User: What surface does this nanobody cover on its target, an acyl carrier protein from Hyphomicrobiales?

Target: MNDVPTVTLDAVREWMIGYVSSTLEIPREVAAPDATFDTYGLDSAEGVIMAGVIEEEFGIEIDPAVFFEDPTINGVAAVVVRLRREQTGG

Starting binder: EVQLVESGGGLVQPGGSLRLSCAASGVTFSAIIMGWFRQAPGKGREFVATHKYIRGRDRTNYADSVKGRFTISRDNAGNSVYLQMNSLRAEDTAVYYCLFARLPGSPYSPGDAYWGQGTQVTVSS

Advisor: It covers a largely helical face, with hydrophobic patches around target W15, Y19, V48, I49 and F68, and an acidic edge at E55, E56 and E61. Numbering is sequential along each chain, with no antibody scheme. All structures and binding changes here are computed, not measured.

User: With the starting binder as the reference, rate P107→E in CDR3: helps, hurts, or neutral?

Advisor: It hurts predicted binding. Proline grazes target W15, Y19, V53 and E57, whereas glutamate finds no lasting partner, perhaps because this acidic surface repels it.

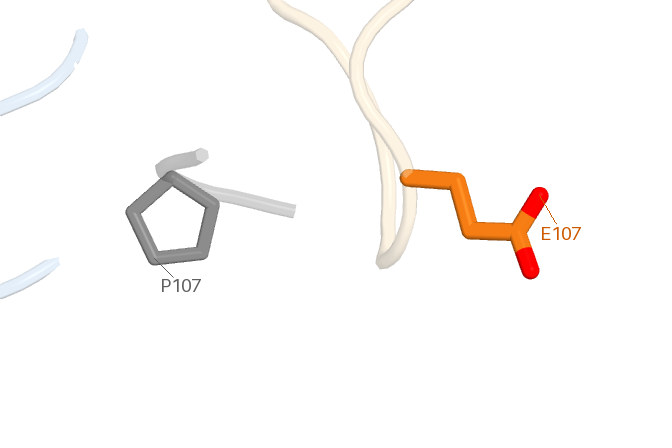
P107→E, with the old binder overlaid on the new pose and no target residue close enough to draw; close-ups show old side chains gray, new ones orange and target residues blue. Here and below, any dashes link polar atoms that lie close in one sampled model; the text counts only contacts that most of the models share.

User: If we make P107→R and A113→V in CDR3, do we lose affinity?

Advisor: No, predicted affinity is kept. Arginine forms a salt bridge with target E57 and a backbone hydrogen bond with W15, while valine fits against target I49. However, the binder repositions and its I33 loses target V48, among other changes that may cancel the gains. The reference stays.

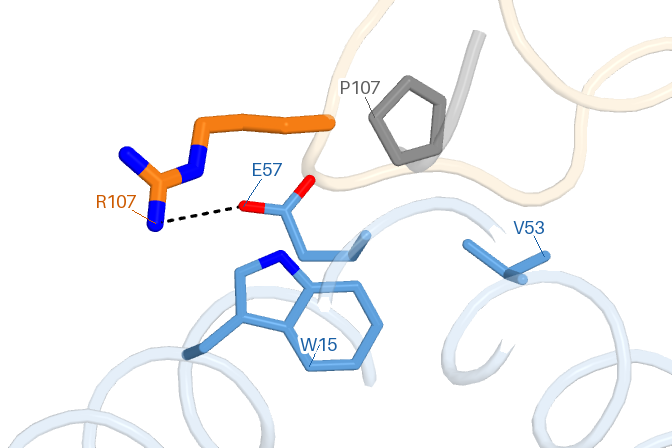
P107→R beside target W15, V53 and E57.

User: Would R57→L in CDR2 with P107→S help or hurt the interaction?

Advisor: Hurt, by prediction. Leucine cannot keep arginine's salt bridge to target E61, but the variant has no reliably modelled placement, and either mutation could be responsible.

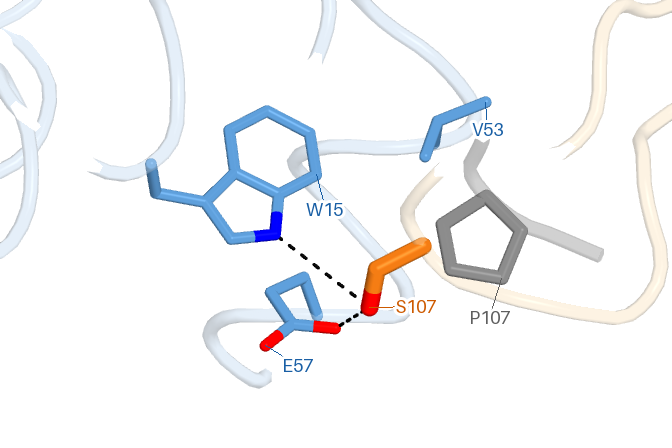
P107→S beside target W15, V53 and E57.

User: Does R59→S in CDR2 make the binder less effective?

Advisor: No, it is predicted to be about equally effective. Salt bridges to target E55 and E61 disappear, but binder I54 settles against target G52, E55 and E56, possibly compensating. The reference is unchanged.

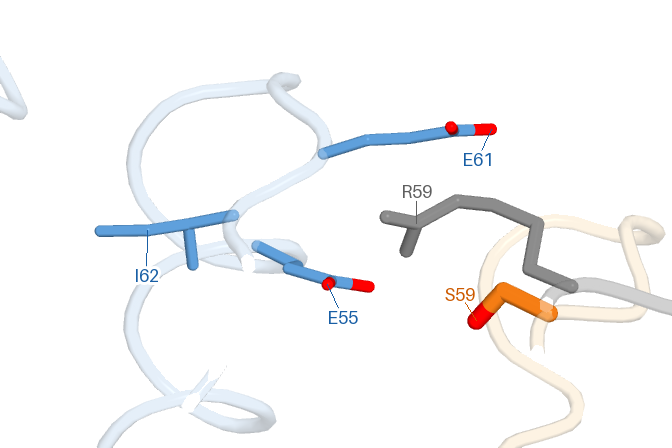
R59→S beside target E55, E61 and I62.

User: Rate L99→I with Y108→T, both in CDR3.

Advisor: They hurt predicted binding badly. In the reference, L99 meets target V48, and Y108 lies across target W15, G18, Y19 and S22. Threonine is probably too small to cover that patch, though the variant's pose is uncertain and neither mutation is isolated.

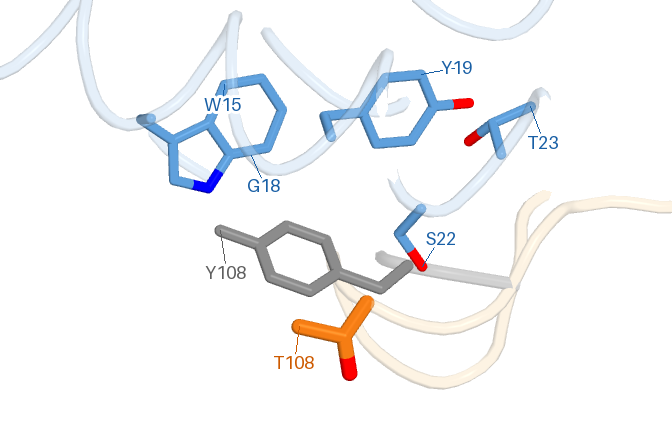
Y108→T beside target W15, G18, Y19, S22 and T23.

User: If we combine I54→H in CDR2 with P107→E, do we lose affinity?

Advisor: No, computed affinity holds about level. Isoleucine only skims target E55 and E56, whereas histidine hydrogen-bonds to E56. Binder E107 again lacks a partner. Since that mutation hurts alone, histidine seems to offset it, but the reference stays.

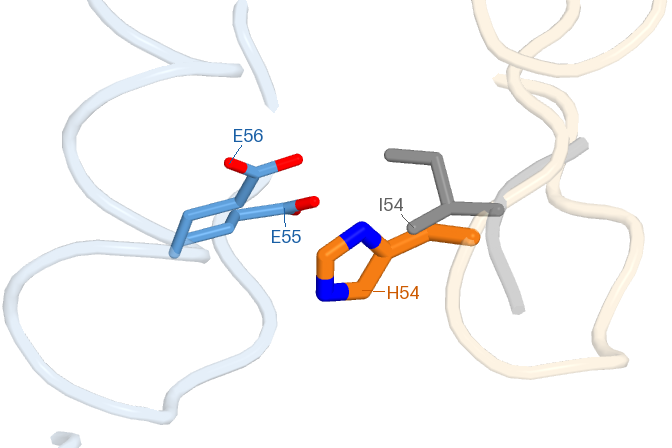
I54→H beside target E55 and E56.

User: Would R55→S in CDR2, with L99→K and Y108→F, help or hurt?

Advisor: Hurt, with a large predicted loss. Serine gives up a positive charge near target E56, lysine brings one to the site facing hydrophobic target V48, and phenylalanine drops tyrosine's hydroxyl. Any could contribute, and no trustworthy pose emerges to separate them.

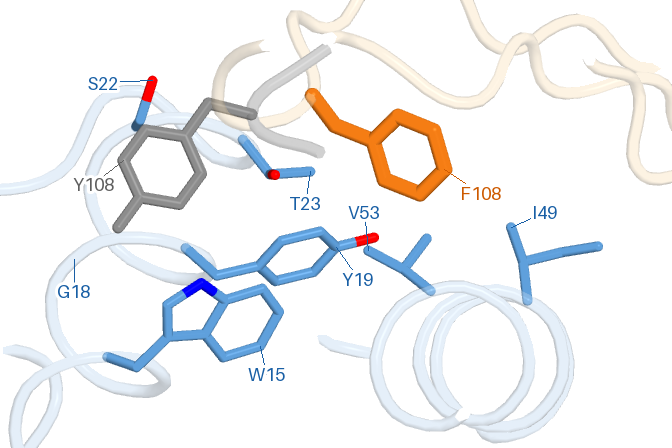
Y108→F beside target W15, G18, Y19, S22, T23, I49 and V53.

User: Does R59→Y make the binder less effective?

Advisor: Yes, far less in the prediction, and its placement becomes doubtful. Serine is tolerated here, so losing the bridges to target E55 and E61 is not explanation enough. A rigid, bulky ring may fit poorly where flexible arginine does.

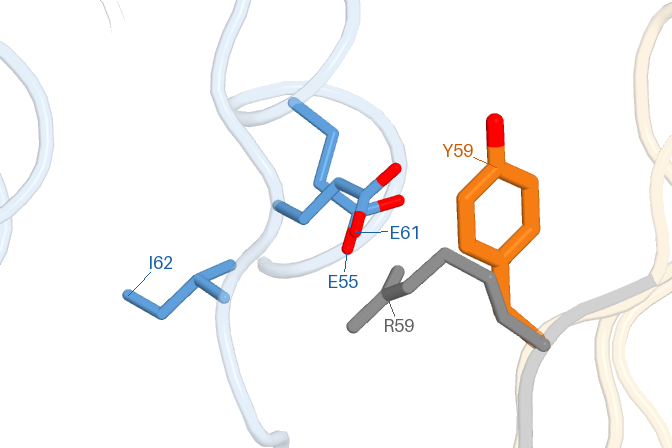
R59→Y overlaid on the reference pose, beside target E55, E61 and I62.

User: Rate I33→N in CDR1 with I54→M.

Advisor: They hurt, sharply lowering predicted binding. Binder I33 rests against target V48, a hydrophobic partner likely ill suited to asparagine. Methionine also alters the side chain near target E55 and E56, and without a dependable pose the cause stays open.

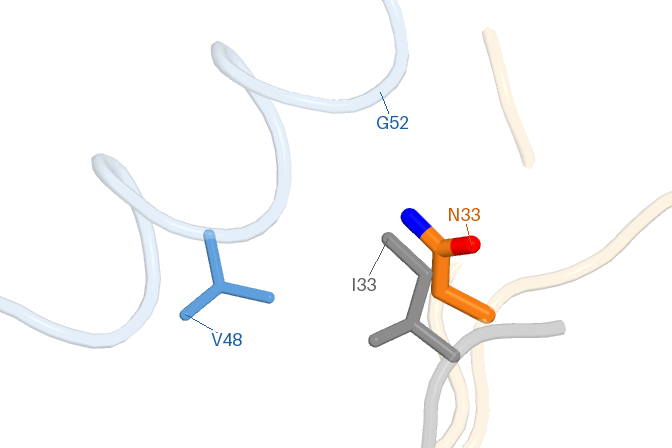
I33→N beside target V48 and G52.

User: If we make P104→R and P107→R in CDR3, do we lose affinity?

Advisor: No, we gain predicted affinity, and this variant becomes the reference. Binder position 104 loses its contact with target V53, and R107 only brushes that residue. The binder resettles, its framework F37 reaching target A45 and its R45 making a backbone hydrogen bond with target S44. Those contacts also appear in neutral variants, so they explain little. Added positive charge or a more flexible loop may suit this acidic target.

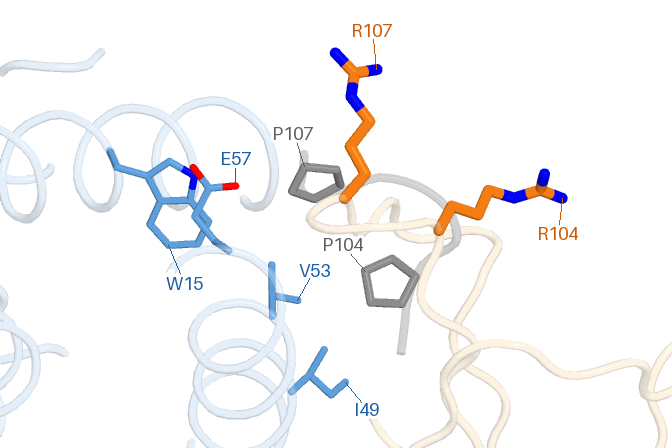
P104→R and P107→R beside target W15, I49, V53 and E57.

User: Would R59→H, with L103→M and R107→I in CDR3, help or hurt?

Advisor: Hurt, heavily, according to the prediction. The reference has R59 bridging target E55 and E61, L103 against target G52, and R107 near target V53. The variant cannot be placed with confidence. Another ring at 59 and reduced positive charge are both plausible causes.

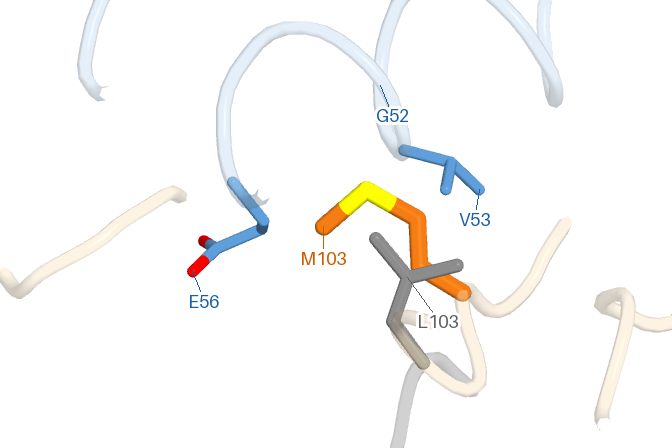
L103→M beside target G52, V53 and E56.

User: Do I33→Y and K52→Y, in CDR1 and CDR2, make the binder less effective?

Advisor: Yes, it is predicted to be less effective. Binder Y33 extends from target I49 to V48 and G52, and Y52 hydrogen-bonds to target E55. But lysine's salt bridge to E55 and its hydrogen bond to the target I62 backbone are gone. The added contacts may not repay that loss, though either tyrosine could be at fault.

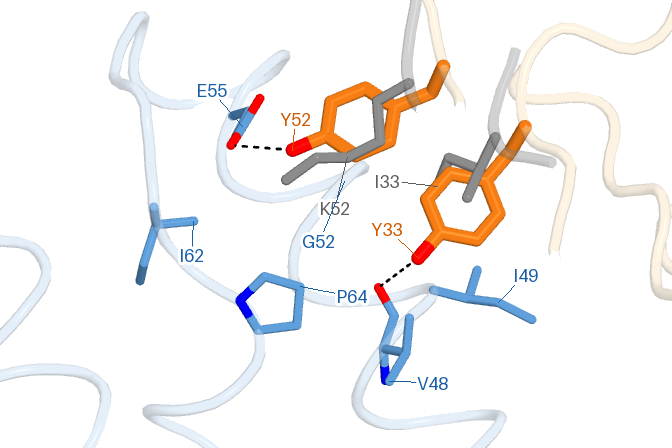
I33→Y and K52→Y beside target V48, I49, G52, E55, I62 and P64.

User: Rate G105→R in CDR3.

Advisor: It hurts in the model. Glycine sits at the fringe of target E56, yet arginine forms no stable contact, and binder Y108 loses target T23. The loop may need glycine's backbone freedom more than another charge.

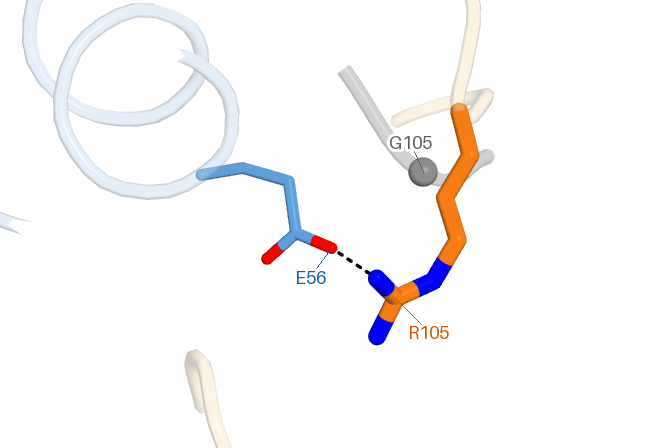
G105→R beside target E56.

User: If we make P110→G in CDR3, do we lose affinity?

Advisor: Yes, predicted affinity falls. A faint contact with target T23 gives way to faint ones with Y19 and V53, while binder Y108 loses target T23 and I49. Proline's stiffness may help position that tyrosine.

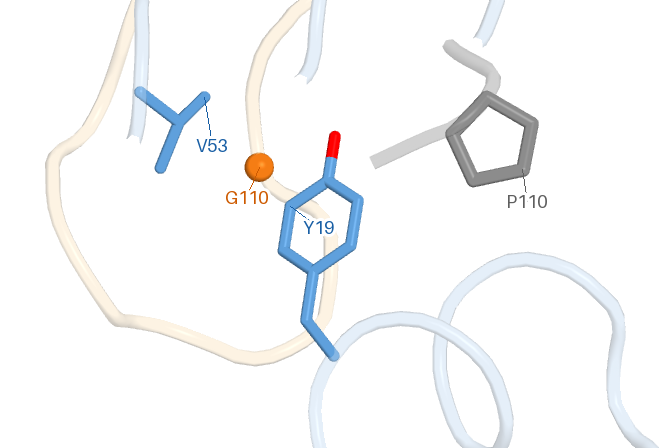
P110→G, with the old binder overlaid on the new pose, beside target Y19 and V53.

User: Would A31→T in CDR1 help or hurt?

Advisor: It is predicted to help, and becomes the reference. Threonine, like alanine, only grazes target E56, but binder R55 gains a backbone hydrogen bond with that glutamate. The effect may therefore be indirect.

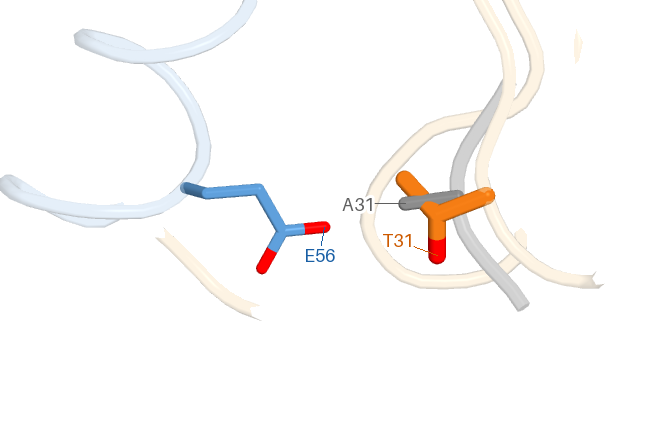
A31→T beside target E56.

User: Do S30→G in CDR1, with G111→A and A113→V in CDR3, make the binder less effective?

Advisor: No, more effective by prediction, so these carry forward. Binder position 30 stays off the target, A111 edges toward target I49, and V113 turns a marginal contact with I49 into hydrophobic packing. Binder T31 now hydrogen-bonds to target E56, while R55 loses its bond there. Valine looks well matched, but it also appears in a neutral variant, and no single mutation can take the credit.

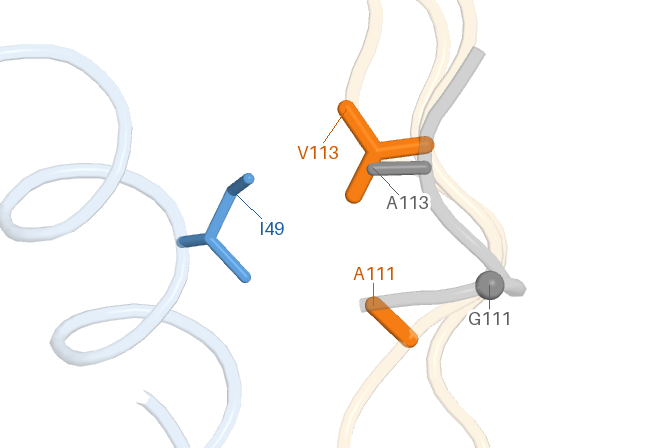
G111→A and A113→V beside target I49.

User: Which design is best overall, and what does this target want?

Advisor: That last variant, predicted to bind far better than the start, with a confidently modelled interface. It carries S30→G, A31→T, P104→R, P107→R, G111→A and A113→V.

Final binder: EVQLVESGGGLVQPGGSLRLSCAASGVTFGTIIMGWFRQAPGKGREFVATHKYIRGRDRTNYADSVKGRFTISRDNAGNSVYLQMNSLRAEDTAVYYCLFARLRGSRYSPADVYWGQGTQVTVSS

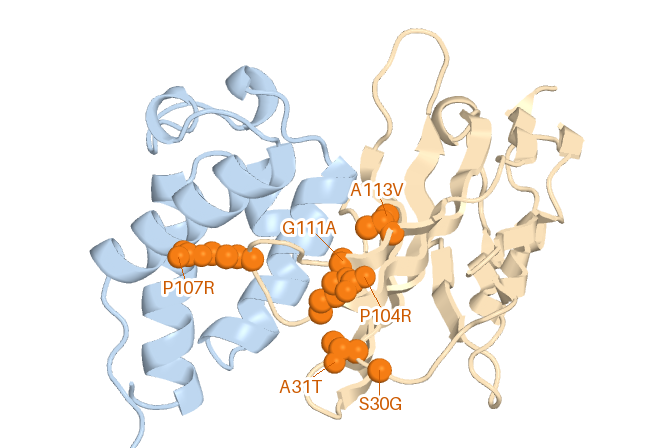
The final complex, target pale blue and binder pale orange, with side chains that differ from the start as orange spheres.

The predictions favor hydrophobic cover over the target's helices: binder F37, F47 and W115 across target A45, V48, P64 and F68, with A101 and V113 against target I49 and L103 against target G52 and V53. Along the acidic edge, they favor positive or hydrogen-bonding partners: binder K52, R57 and R59 for target E55 and E61, and T31 for target E56, although serine can replace R59.

In CDR3, they favor the arginine pair at 104 and 107, with R107 ending up against target W15 and Y19, and keeping G105 and P110. Binder L99 and Y108 are safest retained, though they are only changed together. The predictions argue against tyrosine at 59, glutamate alone at 107, paired tyrosines at 33 and 52, and assuming that any arginine near an acidic residue will help.